The target is a HAD family phosphatase.

Target sequence: MAITTIIFDLGNVVLTNDWHDDCAAKFQAYSDYFGITYDDMEKGWQAFWPQFRTGEITEDKFWRGFLETAGAKRMDVKQAKILWRKYQDPIENMLDLLGKLNQHYQLAALTTISKEWLDYKREKYHLGMFFDVIVSSGYSGLTKPDPRIYELIVKRLNVKPEQCLFIDDSQRVLPPAEELGMKTILFSGQADLEKNLKELGIKY

Starting minibinder: MRRLTNSEYLALLERLFAPNEATLDDFDGAAIEPYDDDETDEEAERRQQRIARFRPLRRAILRSIQEAKR

In silico complex, binder last:
């Protein structure tokens, strides 16, 4: 069946990640302002990110819990929010590639992110310009690799899974897409993606 | 890709659609699926109508942006 629909992960595919090693400047800014180590930040993250990414807690509650758990010298939730928003970028020319693909395919996003962070990225990068449908853990309460979030996005798109190409940088989330009948690409940078798209006969 | 200001987006929308039928918030927010999977038939139909309404506009805007970069 011909591909008509391309589903993208956002983090570490289209946009830089919200956490971990791909944003050293962000980590340094938190360390400098809050007097906390990377290990402290990781403890705070692991304690509250699971609830925040599914929309169970607000961003204010996430930051308060994060800073308390990390042992921050200051309980400055406002500054935590400012610093998170400061250190984000598109990956390579991926937004330009989405613009070209949009001329030939329906585009959608399937992403693990909180409501508030998705709302910010949508406004900052005008994600609605690129995607007909965005399914997120923050708004759905489901996360990859739970099969239900893949079923949800296919239902929202009103397509057959065999019409879909799913692109994500995490190997562990590809099998549920494949089991539904989607084609998949493990994202490993824009040049590698474009090679794989050509091999599949994807126009742009 | 050069990022468009909000006023540039609104100007493009006005050129492509009748005035006041589409706004930046309508356009940027229309894609978000804020509900669980218990969608009614009416909600599904509205979403498909929204997708059909906005896809040609989305494509026209993206094409215009790419042409302006040349």
């Amino acid at each position: 069946m011909a591909i008509t629909t391309i589903i993208f992960d956002l983090g570490n595919v289209v946009l830089t990640n919200d956490w971990h090693d791909d944003c050293a400047a962000k980590f340094q800014a938190y360390s400098d302002y809050f007097g906390i180590t990377y290990d402290d930040m990781e403890k705070g993250w692991q304690a509250f990110w699971p609830q925040f990414r599914t929309g169970e807690i607000t961003e204010d509650k996430f930051w308060r819990g994060f800073l308390e758990t990390a042992g921050a010298k200051r309980m400055d939730v406002k500054q935590a929010k400012i610093l998170w928003r400061k250190y984000q970028d598109p990956i390579e020319n991926m937004l330009d590639l989405l613009g070209k693909l949009n001329q030939h395919y329906q585009l959608a996003a399937l992403t693990t992110i909180s409501k508030e962070w998705l709302d910010y990225k949508r406004e900052k990068y005008h994600l609605g310009m690129f995607f007909d449908v965005i399914v997120s853990s923050g708004y759905s309460g489901l996360t990859k690799p739970d099969p239900r979030i893949y079923e949800l996005i296919v239902k929202r798109l009103n397509v057959k899974p065999e019409q879909c190409l799913f692109i994500d940088d995490s190997q562990r989330v590809l099998p549920p897409a494949e089991e539904l009948g989607m084609k998949t690409i493990l994202f490993s940078g824009q040049a590698d993606l474009e090679k794989n798209l050509k091999e599949l006969g994807i126009k742009y | 890709m050069r990022r468009l200001t909000n006023s540039e987006y609104l100007a493009l929308l006005e050129r492509l659609f009748a005035p006041n039928e589409a706004t930046l918030d309508d356009f940027d927010g229309a894609a978000i699926e804020p509900y669980d999977d218990d969608e009614t038939d009416e909600e599904a139909e509205r979403r498909q109508q929204r997708i059909a309404r906005f896809r040609p506009l989305r494509r026209a805007i993206l094409r215009s942006i790419q042409e302006a970069k040349r």

None of these binders has been made or assayed, so every structure and binding effect described here is a prediction.

## Mutant 1

The first mutant is Tyr9Ser + Arg63Ile. In the binder's first helix, Tyr9 rests against target His126, and in its third, Arg63 hydrogen-bonds to target Gln103.

Predicted binding is reduced, so the starting design remains the parent sequence. Ser9 has no lasting contact, Ile63 touches Gln103 without the hydrogen bond, and binder Ala31 loses its backbone bond to target Ile134. Losing either the aromatic surface or the polar group could be responsible.

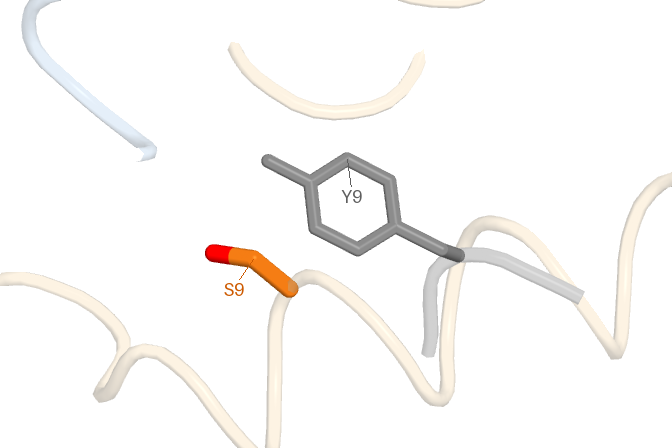
Tyr9Ser is shown with the old binder overlaid on the new pose, in the close-up colors of gray for old side chains, orange for new and blue for target residues, though none is near enough to draw here. These views use one predicted model apiece and draw its polar contacts as dashes; a bond that most other predictions lack is treated as absent in the text.

## Mutant 2

Phe27Ile + Ile61Val changes the binder's second and third helices, where both original residues lean on target Met129.

The calculation favors this pair, and it becomes the parent sequence. Both smaller side chains still reach Met129. Binder Leu24 joins them and binder Leu4 meets target Asp96, although binder Glu39 loses a salt bridge to target Arg156. Less bulk may let the helices settle around the methionine.

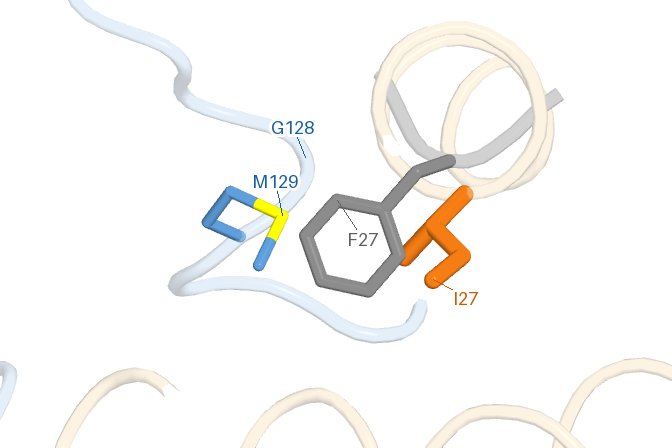
Phe27Ile is shown with target Gly128 and Met129.

## Mutant 3

Next comes Asn6Trp + Arg59Thr. Asn6, in the first helix, hydrogen-bonds to the target backbone at Pro90, Ile91, Glu92 and Leu95. Arg59, in the third, engages target Asn102, Gln103 and Tyr105.

Predicted binding is essentially unchanged, and the parent sequence stays. Trp6 extends to target Tyr125 and Phe130 but gives up some hydrogen bonding, while Thr59 only grazes the target. Binder Arg3 also loses a salt bridge to target Glu194. The gains and losses may cancel.

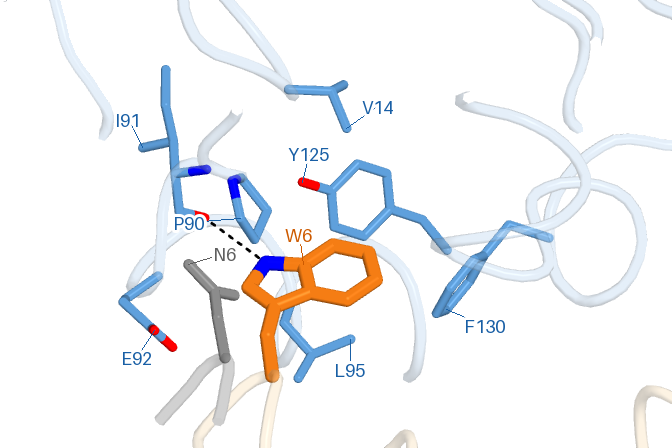
Asn6Trp is shown with target Pro90, Ile91, Glu92, Leu95, Tyr125 and Phe130.

## Mutant 4

In Arg3Lys + Phe17Asn, the arginine belongs to the binder's N-terminal loop, touching target Asn93 and pairing with Glu194. The phenylalanine, in the first helix, covers target His126 and Met129.

This mutant ranks worse and is dropped. The binder shifts, Lys3 lands by target Lys124 and His126, and Asn17 has no steady partner. A small polar amide probably substitutes poorly for a hydrophobic group beside Met129, though the lost salt bridge may also matter.

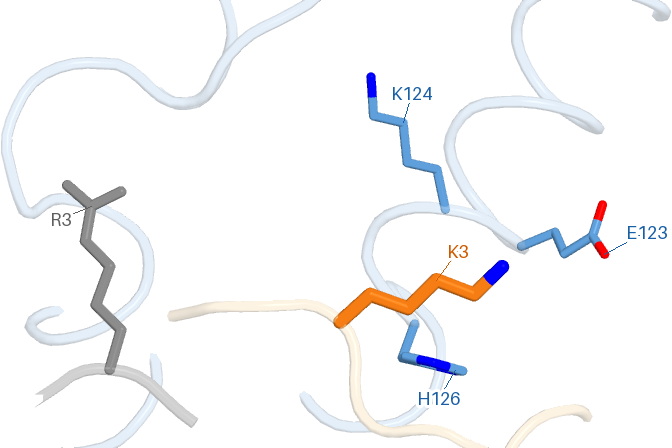
Arg3Lys is shown with target Glu123, Lys124 and His126, the old binder overlaid on the new pose.

## Mutant 5

Ile27His + Glu33Asn alters a second-helix contact with target Met129 and a loop residue whose backbone hydrogen-bonds to target Arg156.

Predicted affinity decreases sharply, and the pair is discarded. No reliable binding arrangement emerges, so there are no new contacts to read. Histidine may be too polar for position 27, or removing a negative charge near Arg156 may be costly.

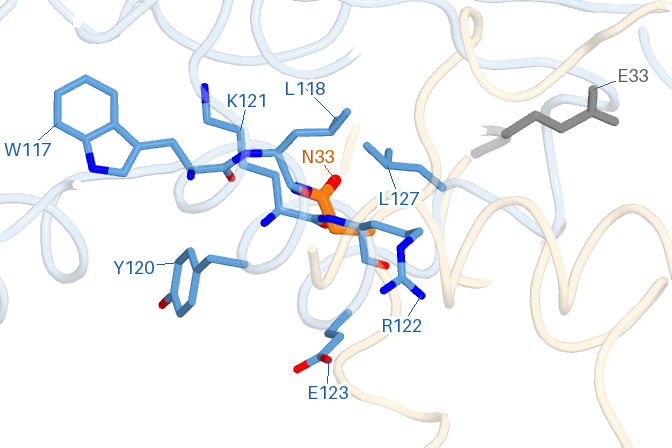
Glu33Asn is overlaid on the parent's pose, with target residues including Leu118, Lys121 and Arg122.

## Mutant 6

The mutations here are Phe17Ile + Leu62His. Phe17 lies over target His126 and Met129, while Leu62, in the third helix, touches target Asn102 and Phe130.

Predicted binding is improved, and both mutations enter the parent sequence. Ile17 keeps the phenylalanine's partners, suggesting that this position needs hydrophobic character more than a ring. His62 retains the leucine's contacts, reaches target Gly99 and hydrogen-bonds to the backbone of Met129. Binder Gln66 also gains a bond to target Asp96. Histidine plausibly suits this partly polar spot, but its contribution is not isolated.

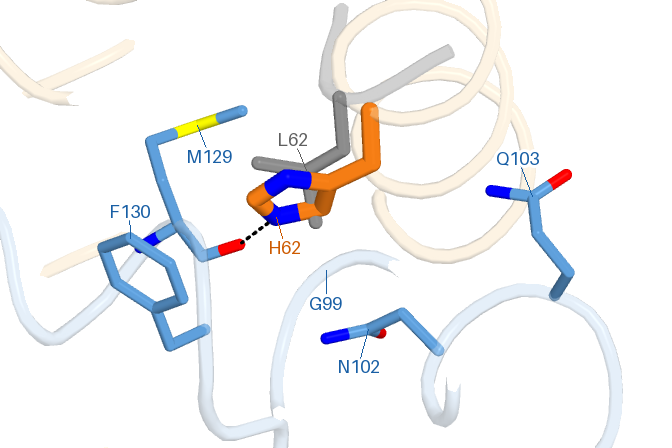
Leu62His is shown with target Gly99, Asn102, Gln103, Met129 and Phe130.

## Mutant 7

Leu4Tyr + Ala30Gly changes two residues that bond through their backbones. Leu4, in the N-terminal loop, hydrogen-bonds to target Asn93 and touches Asp96. Ala30, in the second helix, hydrogen-bonds to target Arg156.

The calculation strongly disfavors the mutant, which is set aside without a trustworthy pose. Both backbone bonds remain chemically possible, so the contacts offer little explanation. Glycine may loosen the helix, or tyrosine may crowd the loop.

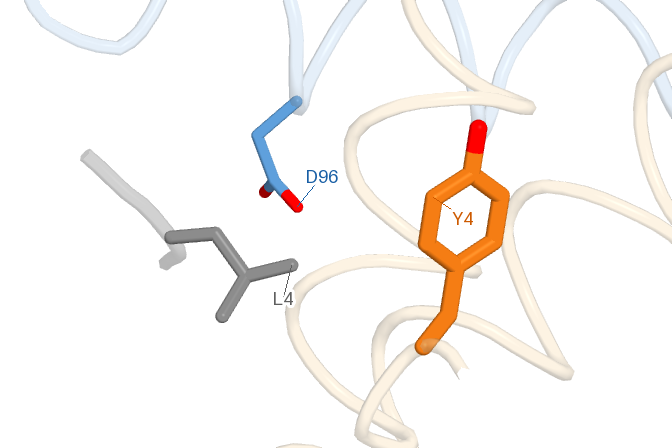
Leu4Tyr is overlaid on the parent's pose beside target Asp96.

## Mutant 8

Arg59Ile + Gln66Leu makes the third helix more hydrophobic. Arg59 hydrogen-bonds to the backbone of target Asn102 and, through its own backbone, to Gln103. Gln66 bonds to target Asp96 and lies against Lys100.

The pair is predicted to be harmless but no help, and is not kept. Ile59 preserves the backbone bond to Gln103, and Leu66 still meets Lys100. The lost side-chain hydrogen bonds seem dispensable, in line with the earlier threonine at 59.

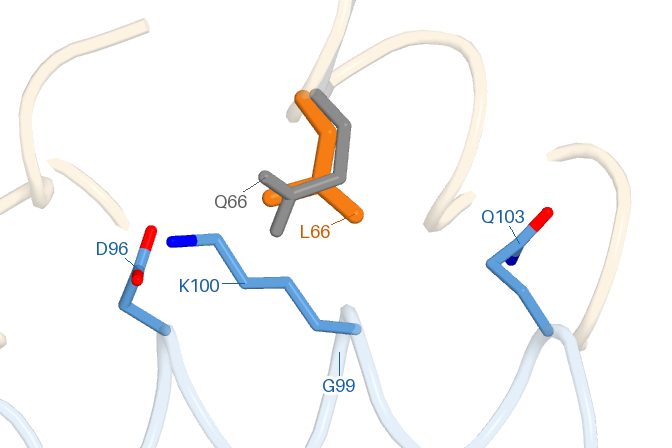
Gln66Leu is shown with target Asp96, Gly99, Lys100 and Gln103.

## Mutant 9

Arg47Glu + Arg63Glu reverses two charges on the third helix. Arg47 sits against target Arg156 despite their like charges, and Arg63 hydrogen-bonds to target Gln103.

This mutant ranks far worse and is rejected, with no dependable model of the complex. Glutamate might seem a natural partner for Arg156, but the binder's middle segment is already acidic, and extra negative charge could disturb its fold. Arg63 was also replaced in mutant 1, so its loss is another candidate.

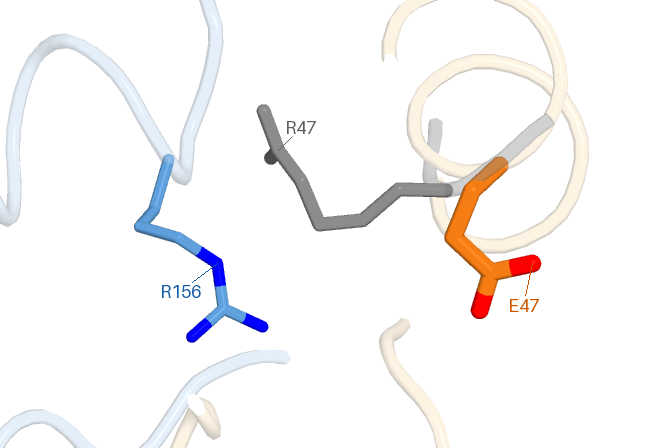
Arg47Glu is overlaid on the parent's pose beside target Arg156.

## Mutant 10

With Ile27Leu + Gln48Trp, the isoleucine being replaced now rests on target Gly128. Gln48, in the third helix, hydrogen-bonds to the backbone of target Arg156 and touches Asn158.

Predicted affinity holds about level, leaving the parent sequence in place. Leu27 keeps the Gly128 contact, and Trp48 stays against Asn158 without the hydrogen bond. Position 27 apparently accepts a similar aliphatic residue, and position 48 seems to have room to spare.

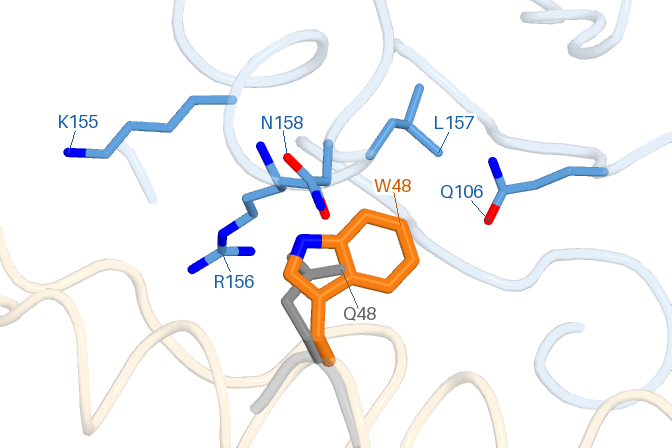
Gln48Trp is shown with target Gln106, Lys155, Arg156, Leu157 and Asn158.

## Mutant 11

Ile32Tyr + Arg47Phe introduces two aromatic rings. Ile32, in the second helix, nestles among target Leu118, Arg122, Ile134 and Tyr139, while Arg47 adjoins target Arg156.

The combination is predicted to be very harmful and goes no further. Its placement on the target is uncertain. A rigid tyrosine may not fit the isoleucine's pocket. Alternatively, since mutant 9 also lacks Arg47, that arginine may matter more than its contacts suggest.

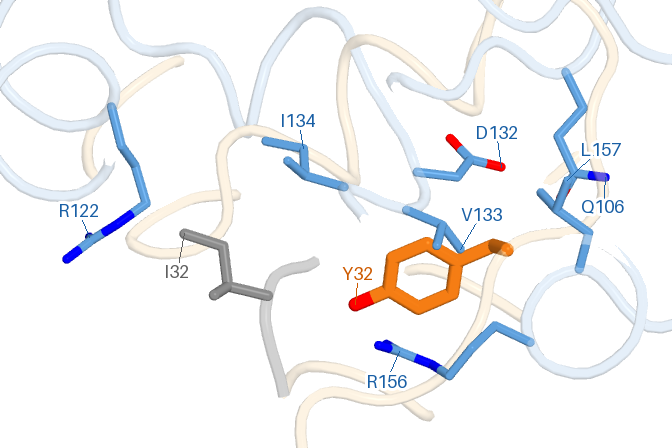
Ile32Tyr is overlaid on the parent's pose, with target residues including Arg122, Val133, Ile134 and Arg156.

## Mutant 12

Asn6Ser + Gln48Glu revisits two polar positions. Asn6 hydrogen-bonds to the target backbone at Pro90, Ile91 and Leu95, and Gln48 does so at Arg156 while touching Asn158.

The mutant ranks about the same, so the parent sequence is retained. Ser6 bonds to the backbone of target Ile91, Glu92 and Leu95, apparently standing in for asparagine. Glu48 keeps only the Asn158 contact, again suggesting that the glutamine's hydrogen bond is optional.

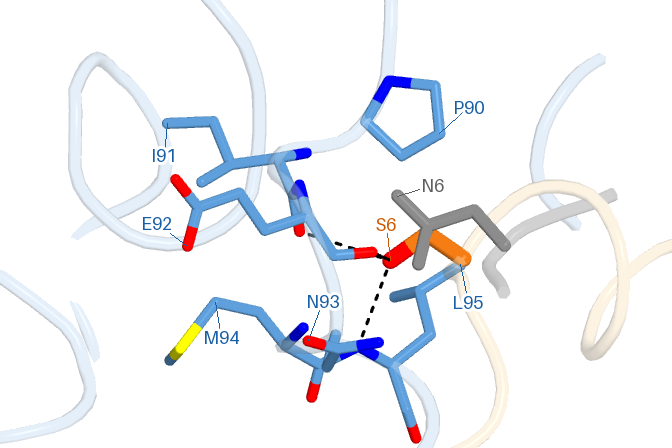
Asn6Ser is shown with the target stretch from Pro90 to Leu95.

## Mutant 13

In Tyr35Glu + Arg58Gln, the tyrosine is a loop residue lying across target Leu152, Lys155 and Arg156, with a hydrogen bond to Lys155. Arg58, in the third helix, forms a salt bridge with target Asp132, bonds to the backbone of Gly128 and touches Met129.

Predicted binding is greatly reduced, and neither mutation is carried forward. The calculation finds no convincing pose. Glutamine cannot form the salt bridge and glutamate lacks the ring's broad surface, so either loss could remove an anchor.

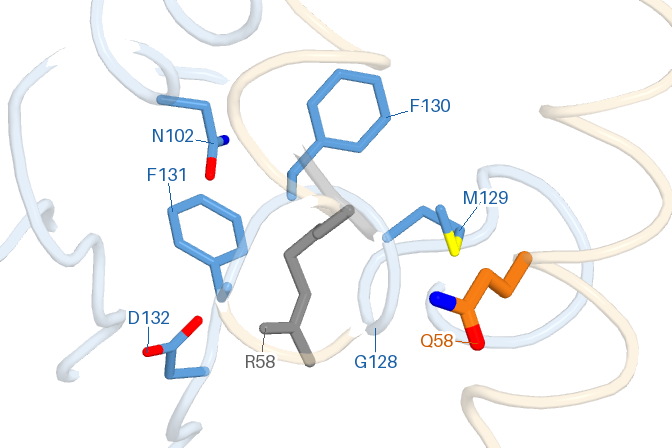
Arg58Gln is overlaid on the parent's pose, with target Asn102 and Gly128 through Asp132.

## Mutant 14

Ile27Leu + Val61Glu changes the binder residues resting on target Gly128 and Met129, respectively.

Predicted affinity decreases steeply, and the parent sequence stands. Both new side chains touch Met129, but binder Ile17 loses that contact, and binder Leu13 and Ile32 lose target His126 and Ile134, respectively. Because Leu27 was tolerated in mutant 10, the likely cause is Glu61, which brings a charge into a hydrophobic cluster.

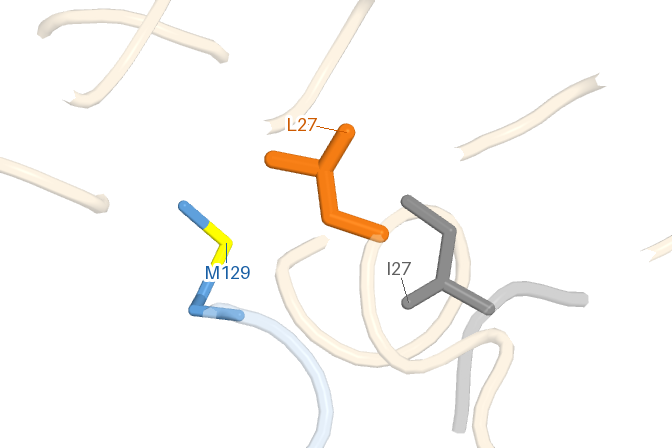
Ile27Leu is shown with target Met129, the old binder overlaid on the new pose.

## Mutant 15

Met1Gln + Ile32Met changes the binder's first residue, which has no stable target contact in the parent, and the isoleucine lodged among target Leu118, Arg122, Ile134 and Tyr139.

This mutant ranks better and becomes the parent sequence. Gln1 likewise stays free, while Met32 keeps the same pocket partners. Binder Ala31 gains a backbone hydrogen bond to target Arg156, against which binder Arg47 no longer rests. Flexible methionine may fit the pocket more comfortably, although it is never tried alone.

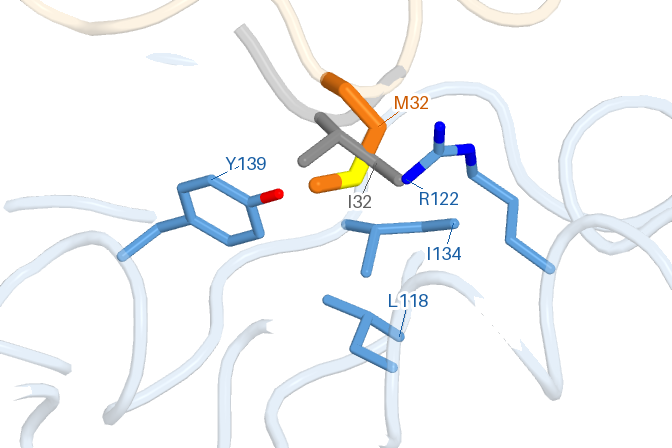
Ile32Met is shown with target Leu118, Arg122, Ile134 and Tyr139.

## Mutant 16

Gln48Glu + Pro56Glu adds two acidic residues to the third helix. Gln48 contacts target Arg156 and Asn158, whereas Pro56 has no regular partner on the target.

The pair is heavily disfavored by the calculation, yields no credible pose and is dropped. Glu48 was tolerated in mutant 12, which points to Pro56Glu or the combination. Contacts do not explain this, but the proline may shape the helix in a way the interface needs.

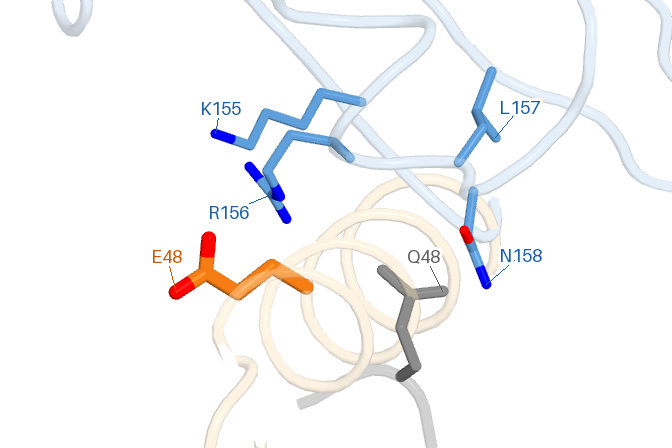
Gln48Glu is overlaid on the parent's pose, with target Lys155 through Asn158.

## Mutant 17

Leu10Met + Gln48Glu pairs the same glutamine replacement with a change in the first helix, where Leu10 touches target Leu95 and Tyr125.

Predicted binding is about unchanged, and the mutant is not adopted. Met10 keeps both partners and adds target His126, so a similar hydrophobic residue appears to serve equally well. Glu48 hydrogen-bonds to target Asn158, and its tolerance in this parent strengthens the suspicion about Pro56Glu.

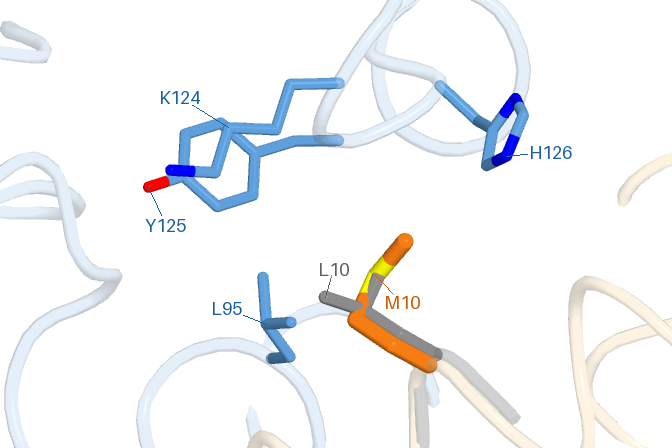
Leu10Met is shown with target Leu95, Lys124, Tyr125 and His126.

## Mutant 18

Leu13His + Leu24Val replaces two leucines. Leu13, in the first helix, contacts target His126, Met129 and Phe130, and Leu24, in the second, contacts Met129.

These mutations are predicted to be very harmful together and are discarded. Neither new residue holds a steady contact, and binder Arg3 and Leu4 lose their links to target Asn93. A more polar residue at 13 and a shorter one at 24 probably break up the cluster around Met129.

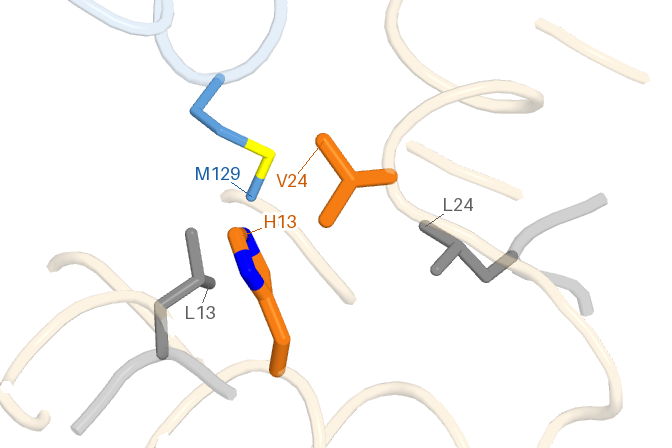
Leu13His + Leu24Val is shown with target Met129, the old binder overlaid on the new pose.

## The resulting design

The best design is mutant 15, which carries Met1Gln + Phe17Ile + Phe27Ile + Ile32Met + Ile61Val + Leu62His. It ranks far better than the start, and its interface is predicted with confidence.

Final sequence: QRRLTNSEYLALLERLIAPNEATLDDIDGAAMEPYDDDETDEEAERRQQRIARFRPLRRAVHRSIQEAKR

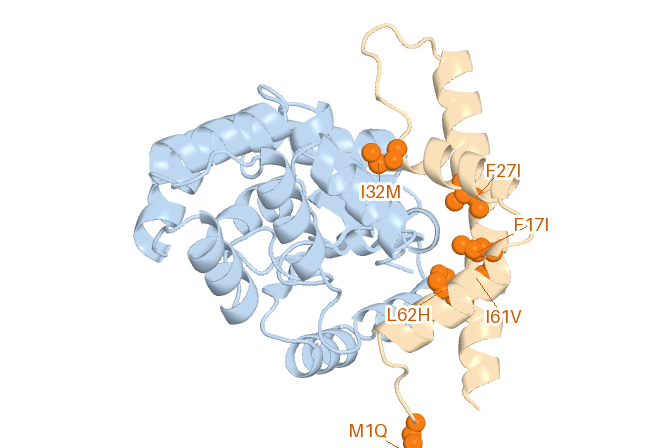
The final complex is shown with the target in pale blue, the binder in pale orange and the side chains that differ from the start as orange spheres.

## What this target wants

The predictions favor an aliphatic cluster around target Met129 and its neighbors, supplied by binder Leu13, Ile17, Leu24, Ile27 and Val61. At its edge, binder His62 combines packing with a hydrogen bond to the target backbone. The pocket formed by target Leu118, Arg122, Ile134 and Tyr139 suits a flexible hydrophobic residue such as methionine at binder position 32, beside the backbone bond from binder Ala31 to Ile134.

The calculations also favor keeping binder Arg58 paired with target Asp132 and binder Tyr35 against target Leu152, Lys155 and Arg156. Binder positions 6, 48 and 59 accept varied side chains, and 10 and 66 each tolerate the replacement tried, all without predicted gain.

Changes to avoid are polar or charged residues within the Met129 cluster, a bulky ring at binder position 32, and replacement of binder Pro56, Arg47 or Arg63, whose roles the contacts do not fully reveal. Since every mutant changes two residues, these preferences for individual positions remain inferences.